User: A tryptophan on one helix of the target lies in the middle of the site this antibody Fv is modelled against. The target is a YgjP-like metallopeptidase domain-containing protein from Betaproteobacteria, possibly just one domain of it.

Target sequence: MRQARQIFQQRLDHFAPLLGVQWKKLALSNAATRWGSARSDGSIRLNWRLLHFRMPVLDYVVAHELSHLRVMNHSAHFWAVVSSVVPDYPALRQQLKTETVPSWR

Starting Fv: VH: EVQLVESGGGLVQPGGSLRLSCAASGYTFSDYPIHWVRQAPGKGLEWIGGINIWIGYIIFSPKFKGRFTISADTSKNTAYLQMNSLRAEDTAVYYCARLSYSLSYDYWGQGTLVTVSS VL: DIQMTQSPSSLSASVGDRVTITCRASSSNPDDEVHWYQQKPGKAPKLLIYSTSKLQSGVPSRFSGSRSGTDFTLTISSLQPEDFATYYCQQAEYPSLTFTFGQGTKVEIK

Backbone model:
């Protein structure tokens, strides 16, 4: 539990300054239907199952949720923000759709 | 073809140490975790722990924490189980298995027998 | 075992019988998934069903998995001679972040 939170915190701390955002709170999630979520108040939830993936996939989800602190929808602007730190996100997104327990909605 | 091959089992005295190896081939080694599972003679499967090789996330059953350690060497495509302070109840067949992203074990090695006896 | 209760611990059945094996999760987390394995004597376990109900490649369609509440079920619709084996359930547990097996169910010929 503590190690799991530390790993996610390290990745959040890596990407947050690159994206020009600050997050406030991290919680683990066991949700069957999503890999993460973000609220405008800086609350981030990350699915604990990500700890069993290769790091680029974990990093994509971390960057995705942090990007929501700038753009709350999935517009072209949002994806430009994600792409600025994870340029190969389309392949990583596809891997999550095809090889995983939670469905990305 | 995905293959996992355990080695390093054998006879060891109580209090002794032994290192098991799990050689992986047929896939990109760092893309999937390796877990260790044991089975005492006539008994069920017992989870020991595992490693996410890329992230370095290592987990253990509380039963084994402190006596056993897990590591990997990516240059050799090999995961290791280091067992210390061995006891007679540690006698078992030791398997390594690949953890899929569904969190099931989709490939298993053949197992290696560890016997702890004086 | 304390973490996953598998029942029965053994059963005897005839070829052609419908066989049902149950695993009970200790929690009512709706997002839990259970996986099922077959093990024959002297062999490593083999994955049959993953994510509660999904059939692993190469596994005969007579095997199926389902869930009702905290009970997860493996069903063999018509038992074949090669199905005499020990069966295990397994899950990844939240919030402990650990992995656990049921104690096993031995299916024997009647």
């Amino acid at each position: 539990m503590r190690q799991a939170r530390q790993i996610f915190q390290q990745r959040l701390d890596h990407f947050a300054p690159l994206l020009g955002v600050q997050w406030k709170k991290l919680a683990l999630s066991n949700a069957a239907t999503r890999w993460g979520s973000a609220r405008s108040d800086g609350s981030i939830r990350l699915n604990w199952r990500l700890l069993h993936f290769r790091m680029p996939v974990l990093d994509y989800v971390v960057a995705h949720e942090l990007s929501h602190l700038r753009v709350m929808n999935h517009s072209a602007h949002f994806w430009a923000v994600v792409s600025s730190v994870v340029p190969d996100y389309p392949a990583l997104r596809q891997q999550l759709k095809t090889e995983t327990v939670p469905s990305w909605r | 073809e995905v293959q996992l091959v355990e080695s390093g089992g054998g006879l060891v005295q109580p209090g002794g140490s032994l290192r098991l190896s799990c050689a992986a081939s047929g896939y990109t080694f760092s893309d999937y975790p390796i877990h260790w599972v044991r089975q005492a003679p006539g008994k069920g499967l017992e989870w020991i722990g595992g490693i996410n090789i890329w992230i370095g996330y290592i987990i253990f059953s509380p039963k084994f924490k402190g006596r056993f350690t897990i590591s990997a060497d990516t240059s050799k495509n090999t995961a290791y189980l280091q067992m210390n302070s061995l006891r007679a109840e540690d006698t078992a067949v030791y398997y390594c298995a690949r953890l899929s992203y569904s969190l099931s074990y989709d490939y298993w090695g053949q197992g290696t027998l560890v016997t702890v006896s004086s | 075992d304390i973490q996953m209760t598998q029942s029965p611990s053994s059963l005897s059945a005839s070829v052609g019988d419908r066989v049902t094996i149950t695993c009970r999760a200790s929690s009512s987390n709706p997002d839990d998934e259970v996986h099922w394995y077959q093990q024959k004597p002297g062999k490593a376990p083999k994955l049959l069903i993953y994510s509660t109900s999904k059939l692993q490649s190469g596994v005969p369609s007579r095997f199926s998995g389902s869930r009702s509440g905290t009970d997860f079920t493996l069903t063999i619709s018509s038992l074949q001679p090669e199905d005499f084996a020990t069966y295990y359930c397994q899950q990844a547990e939240y919030p402990s972040l650990t992995f656990t097996f049921g104690q096993g169910t031995k299916v024997e010929i009647k």

What surrounds that tryptophan?

Reply: It is the target's W48, and its helical neighbours include R49, L51 and H52. The site extends to the target's N-terminus, to R54 and M55, and to the region around E99. All structures and binding effects here are computed, not measured. Numbering runs sequentially along each chain, without an antibody scheme.

User: Does light-chain L97W impair binding?

Reply: Yes, predicted binding is severely impaired. In CDR-L3, the leucine rests against the target's M1 and W48. With tryptophan, no reliable complex emerges, so contacts cannot explain the loss. The starting design stays.

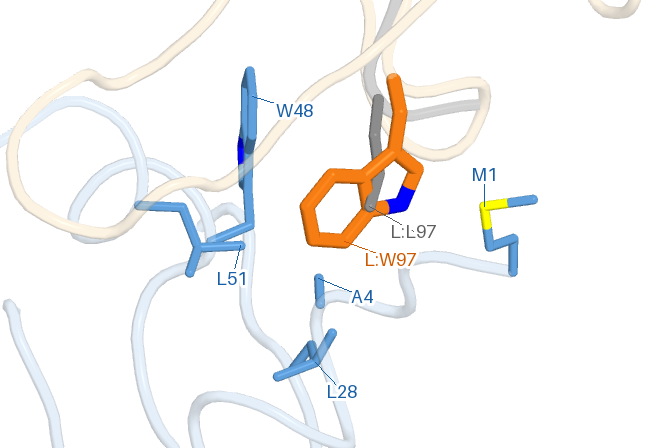
Light-chain L97W near target M1, W48 and L51, with the old side chain gray, the new one orange and target residues blue. Only one of the repeated predictions is pictured each time, with dashes for its possible hydrogen bonds; the discussion ignores those that don't recur across predictions.

User: Claim: heavy-chain W54S makes a better binder. Agree or disagree?

Reply: Agree, it is predicted to bind better. The CDR-H2 tryptophan lies across the target's R54, M55 and P56. Serine keeps the R54 contact and hydrogen-bonds to the M55 backbone, though heavy-chain Y32 loses its bond to target E99. A small polar group may suit this exposed backbone better than a bulky ring. This becomes the best design so far.

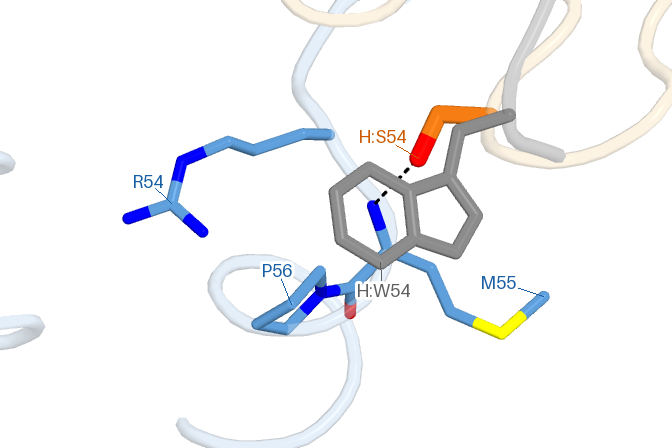
Heavy-chain W54S beside target R54, M55 and P56.

User: Does heavy-chain L103Y make the binder stickier?

Reply: No, it is predicted to be far less sticky. This CDR-H3 leucine nestles against the target's W48, R49 and H52, while the tyrosine variant has no dependable placement. A rigid ring may not fit, but that is only an inference. Leucine stays.

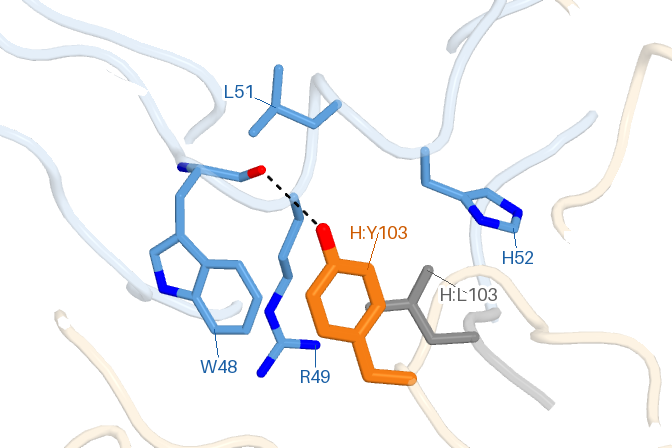
Heavy-chain L103Y near target W48, R49 and H52.

User: Would I regret ordering heavy-chain Y57F+Y101M with light-chain K54R?

Reply: No, predicted binding improves. Heavy-chain F57, lacking the hydroxyl, keeps the target's Q3, I7 and L51 and exchanges H52 for A4. Heavy-chain M101 gives up tyrosine's hydrogen bond to target Q95 but lies along F53, Q95, E99 and T100. Light-chain position 54 only grazes the target, at T100 before and S103 after, and light-chain D31 loses a bond to the target's A32 backbone.

Closer nonpolar packing may be responsible, though no single substitution can take the credit. All three carry forward.

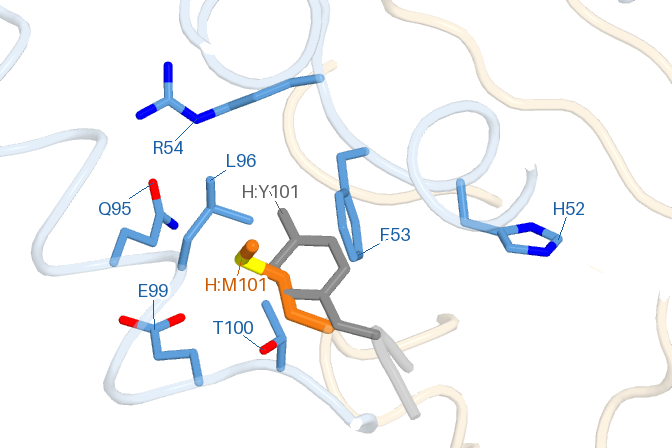
Heavy-chain Y101M among target F53, Q95, E99 and T100.

User: Consider light-chain L97I. Does it raise, lower or preserve binding?

Reply: It preserves predicted binding. Isoleucine, similar in size and greasiness, meets the target's M1 and W48 just as leucine does, although heavy-chain F57 slips off target A4. It is not adopted.

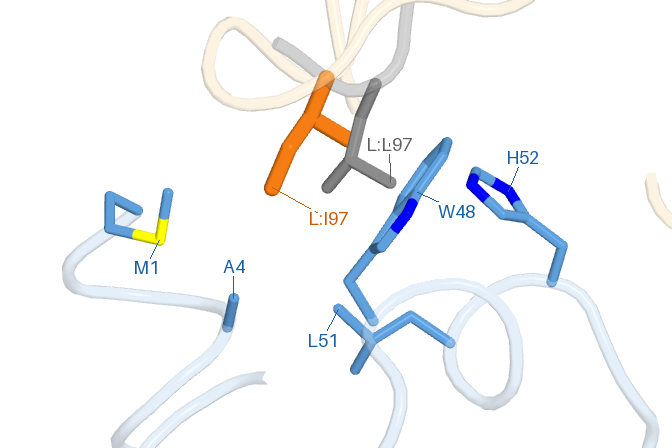
Light-chain L97I next to target M1 and W48.

User: If we introduce heavy-chain S30G, should we expect improvement?

Reply: No, expect no meaningful change. Serine and glycine both merely brush the target's R54 from the edge of CDR-H1, so there seems little to lose or gain. Serine stays.

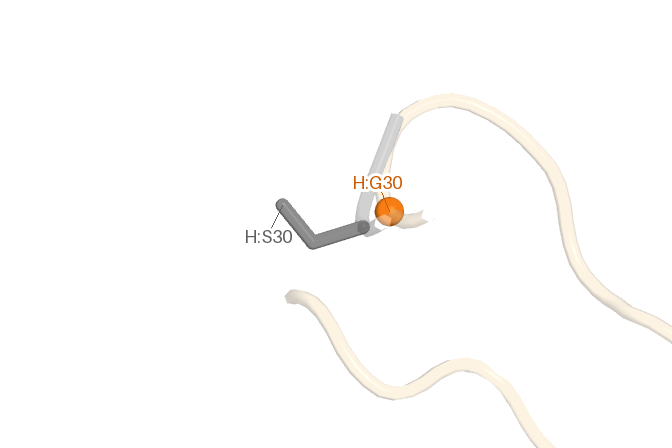
Heavy-chain S30G, with no target residue near enough to be drawn.

User: Does light-chain Y94V impair binding?

Reply: No, predicted binding is left intact. Valine keeps the tyrosine's contacts with target N30 and W48 and adds R49, while light-chain L97 reaches target H52. In these surroundings a smaller hydrophobic side chain seems adequate, but with no gain, tyrosine remains.

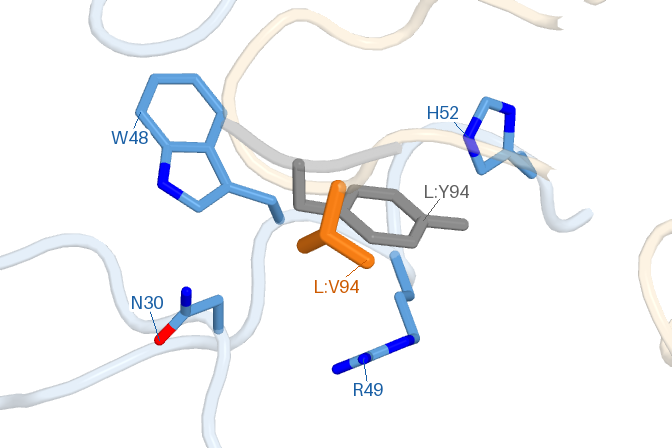
Light-chain Y94V near target N30, W48 and R49.

User: Claim: light-chain L97W, made on the best design so far, gives a better binder. Agree or disagree?

Reply: Agree, this time the prediction is better binding. Tryptophan retains leucine's contacts with target M1 and W48 and extends to A4 and L51, plausibly covering more of a hydrophobic patch. Light-chain D31 also regains its bond to the target's A32 backbone.

The same substitution fares very badly in the starting design, so its value apparently depends on the intervening changes. Heavy-chain F57 touches the same patch, but nothing isolates it as the cause. Light-chain W97 carries forward.

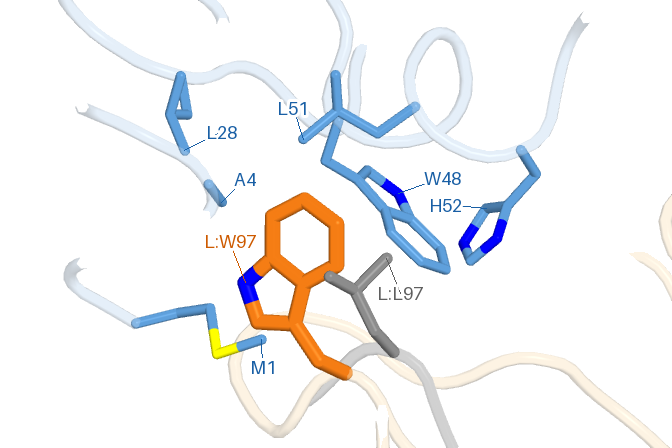
Light-chain L97W among target M1, A4, W48 and L51.

User: Does heavy-chain F57L+S102D with light-chain D32S make it stickier?

Reply: No, less sticky in the prediction. Heavy-chain L57 holds the target's Q3 and I7 but lets go of M1, A4 and L51. Heavy-chain I59 picks up M1, while heavy-chain I58 loses its backbone bond to Q3. Heavy-chain position 102 goes from skimming target E99 to touching T100 and bonding to the V101 backbone. Light-chain position 32 loses its faint contact with target N30.

Thinner hydrophobic coverage could explain the decline, but the effects cannot be separated. None of these is kept.

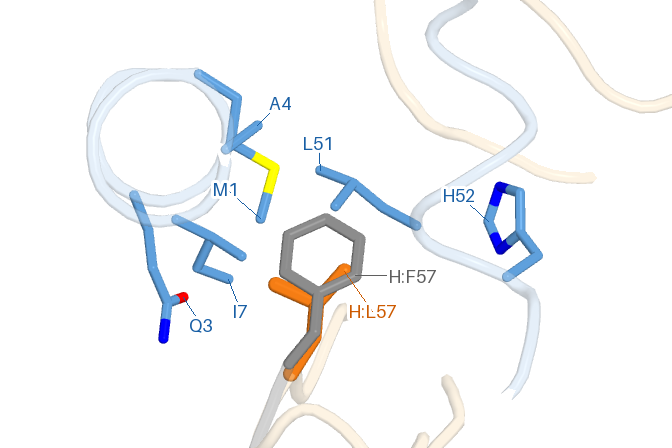
Heavy-chain F57L near target M1, Q3, A4, I7 and L51.

User: Would I regret ordering heavy-chain F57Y alone?

Reply: Probably; predicted binding gets worse. Tyrosine keeps target I7 and L51 and hydrogen-bonds to the L51 backbone, but loses M1, Q3 and A4. The bond from heavy-chain I58 to target Q3 also goes, as does light-chain A92's contact with target W48. Satisfying the hydroxyl may pull the ring away from the target's N-terminus. This isolates a preference for phenylalanine in the present design, and it stays.

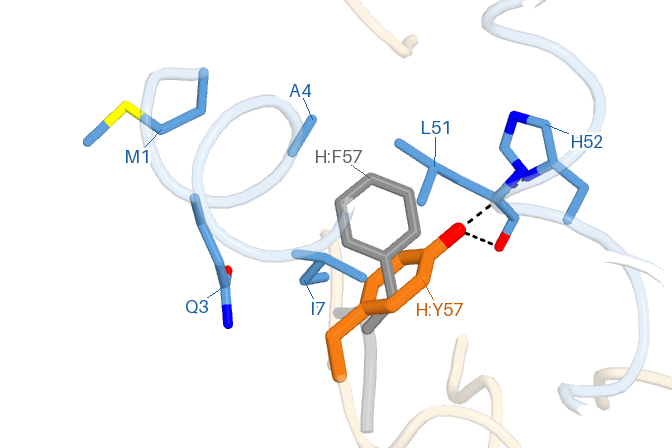
Heavy-chain F57Y beside target Q3, A4, I7 and L51.

User: Consider light-chain Y94V on the best design so far. Does it raise, lower or preserve binding?

Reply: It now lowers predicted binding. With light-chain W97 present, the tyrosine reaches target L28 as well as N30 and W48. Valine trades L28 for R49, and other contacts disappear: heavy-chain Y32 with target E99, heavy-chain L103 with target W48, and light-chain D31 with target A31. The ring's extra reach may explain why a previously neutral swap is now costly. Tyrosine stays.

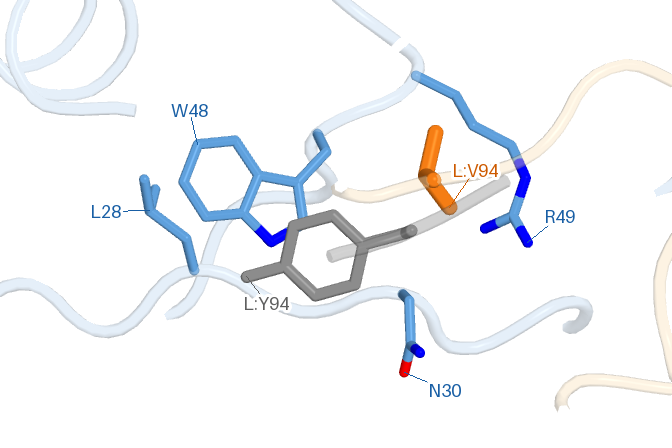
Light-chain Y94V near target L28, N30, W48 and R49.

User: If we introduce heavy-chain D31P, should we expect improvement?

Reply: No, expect a decline. Aspartate lies against the target's R54, whereas proline hardly reaches it, and neighbouring heavy-chain Y32 loses its bond to target E99. Proline removes a polar group and constrains the backbone, either of which could unsettle CDR-H1. It is not adopted.

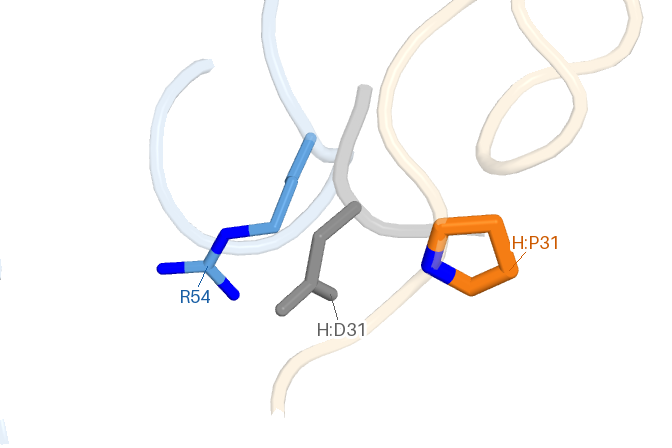
Heavy-chain D31P beside target R54.

User: Does heavy-chain D31N impair binding?

Reply: No, predicted binding holds. Asparagine has nearly the shape of aspartate and keeps the contact with target R54. The negative charge therefore seems dispensable, pointing to shape or loop geometry as proline's problem. Aspartate remains.

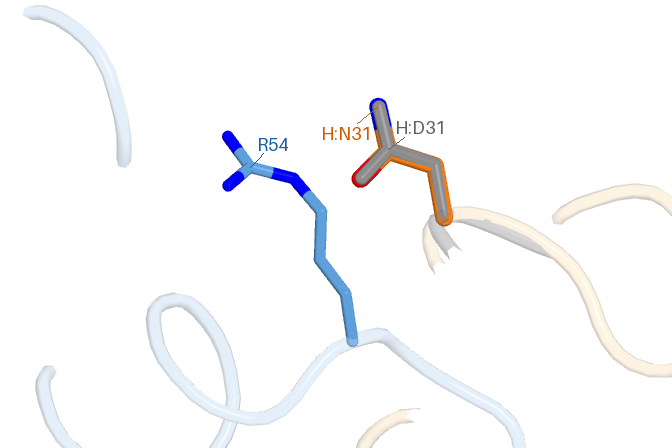
Heavy-chain D31N beside target R54.

User: Claim: heavy-chain I55Y with light-chain D31I+E33Y makes a better binder. Agree or disagree?

Reply: Disagree; it is predicted to bind far worse. Heavy-chain Y55 keeps isoleucine's contacts with target I7, L51, M55 and L58, but swaps R54 for F53, bonding to its backbone. Light-chain I31 abandons target A31 and A32, including the backbone hydrogen bond. Light-chain Y33 settles on target V101 and P102, where glutamate only grazes V101.

Elsewhere, heavy-chain N52 and S102 gain bonds to the target's backbone, but heavy-chain Y32, S54 and I58 lose their holds on target E99, R54 and Q3. The new contacts apparently cannot offset the disruption. No one substitution can be blamed, and all are dropped.

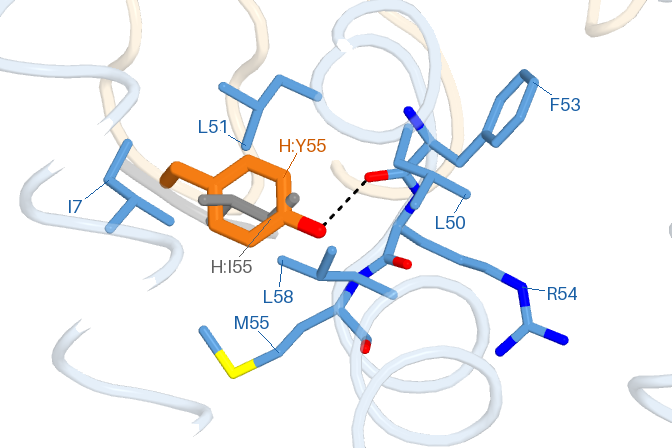
Heavy-chain I55Y among target I7, L51, F53, M55 and L58.

User: Does heavy-chain Y32L make it stickier?

Reply: No, it is predicted to be about equally sticky. Tyrosine hydrogen-bonds to target E99, while leucine makes no lasting contact. That bond seems to contribute little, so its loss is unlikely to explain the earlier declines by itself. Tyrosine stays.

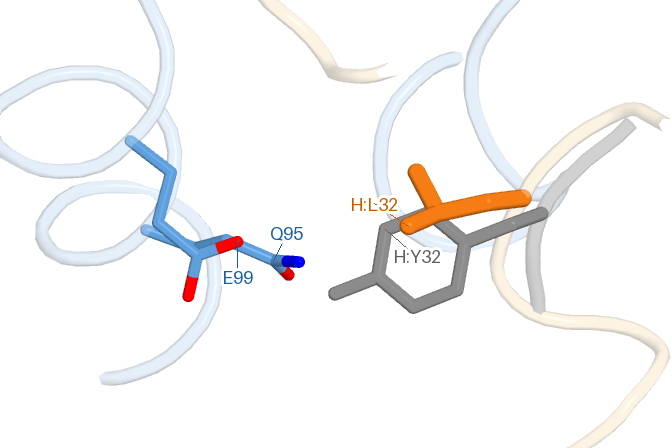
Heavy-chain Y32L near target Q95 and E99.

User: Would I regret ordering heavy-chain L99N?

Reply: Probably; predicted binding weakens. Leucine presses against the target's H52 ring, which asparagine scarcely meets. Light-chain Y94 gains contact with target R49 and a hydrogen bond to H52, but heavy-chain L103 and light-chain A92 both leave target W48, and heavy-chain I58 loses its bond to target Q3. Nonpolar support for the histidine seems to keep the surrounding interface seated. Leucine stays.

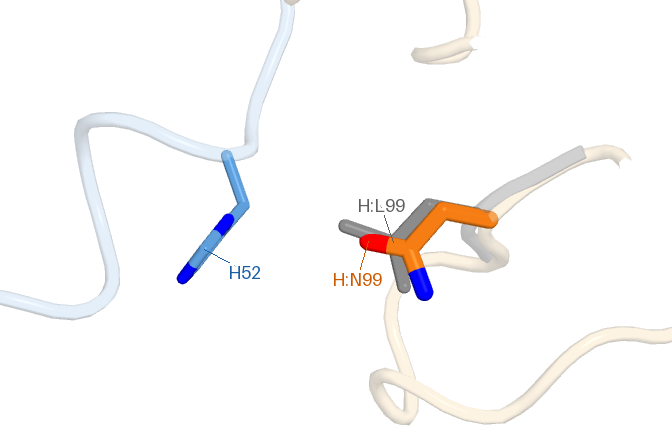
Heavy-chain L99N next to target H52.

User: Consider heavy-chain L103M. Does it raise, lower or preserve binding?

Reply: It preserves predicted binding. Methionine keeps target H52 and exchanges W48 and R49 for F53, while light-chain R54 gains bonds to the target's backbone at P102 and R105. A flexible nonpolar chain can presumably adapt where tyrosine, in an earlier design, cannot. Leucine is retained.

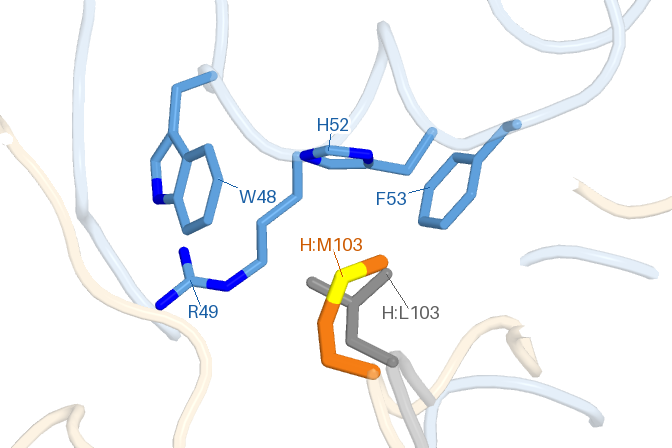
Heavy-chain L103M near target W48, R49, H52 and F53.

User: Which design is best overall?

Reply: The one with heavy-chain W54S+Y57F+Y101M and light-chain K54R+L97W. It is predicted to bind far better than the start, with a confidently modelled interface.

Final Fv: VH: EVQLVESGGGLVQPGGSLRLSCAASGYTFSDYPIHWVRQAPGKGLEWIGGINISIGFIIFSPKFKGRFTISADTSKNTAYLQMNSLRAEDTAVYYCARLSMSLSYDYWGQGTLVTVSS VL: DIQMTQSPSSLSASVGDRVTITCRASSSNPDDEVHWYQQKPGKAPKLLIYSTSRLQSGVPSRFSGSRSGTDFTLTISSLQPEDFATYYCQQAEYPSWTFTFGQGTKVEIK

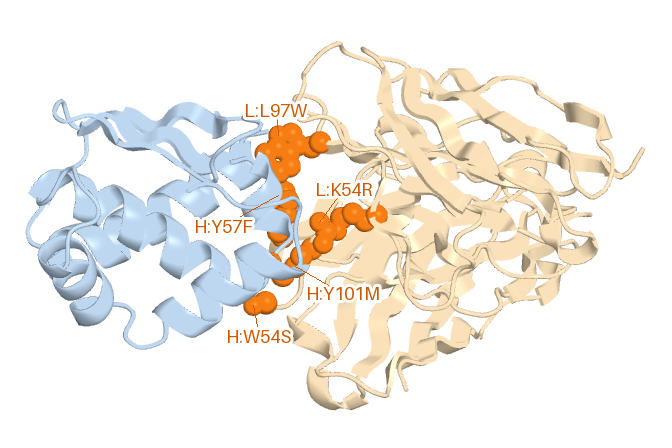
The whole final complex, with the target pale blue, the binder pale orange and side chains that differ from the start as orange spheres.

User: What does this target want from a binder?

Reply: The predictions favor nonpolar coverage of the target's W48, L51 and H52 and the adjoining M1, A4 and I7. That means phenylalanine at heavy-chain 57, leucine at heavy-chain 99, and leucine or methionine at heavy-chain 103. Tryptophan at light-chain 97 helps only in the altered background, where tyrosine at light-chain 94 also becomes preferable to valine. Heavy-chain I55 and M101 extend the packing, though neither is tested alone.

Near the target's R54 and M55, the predictions favor modest polar side chains: serine at heavy-chain 54 and aspartate or asparagine at heavy-chain 31. Heavy-chain 30 and 32 tolerate the changes tried.

They disfavor tyrosine at heavy-chain 57 or 103, asparagine at heavy-chain 99 and proline at heavy-chain 31, especially where a new hydrogen bond comes at the cost of hydrophobic packing.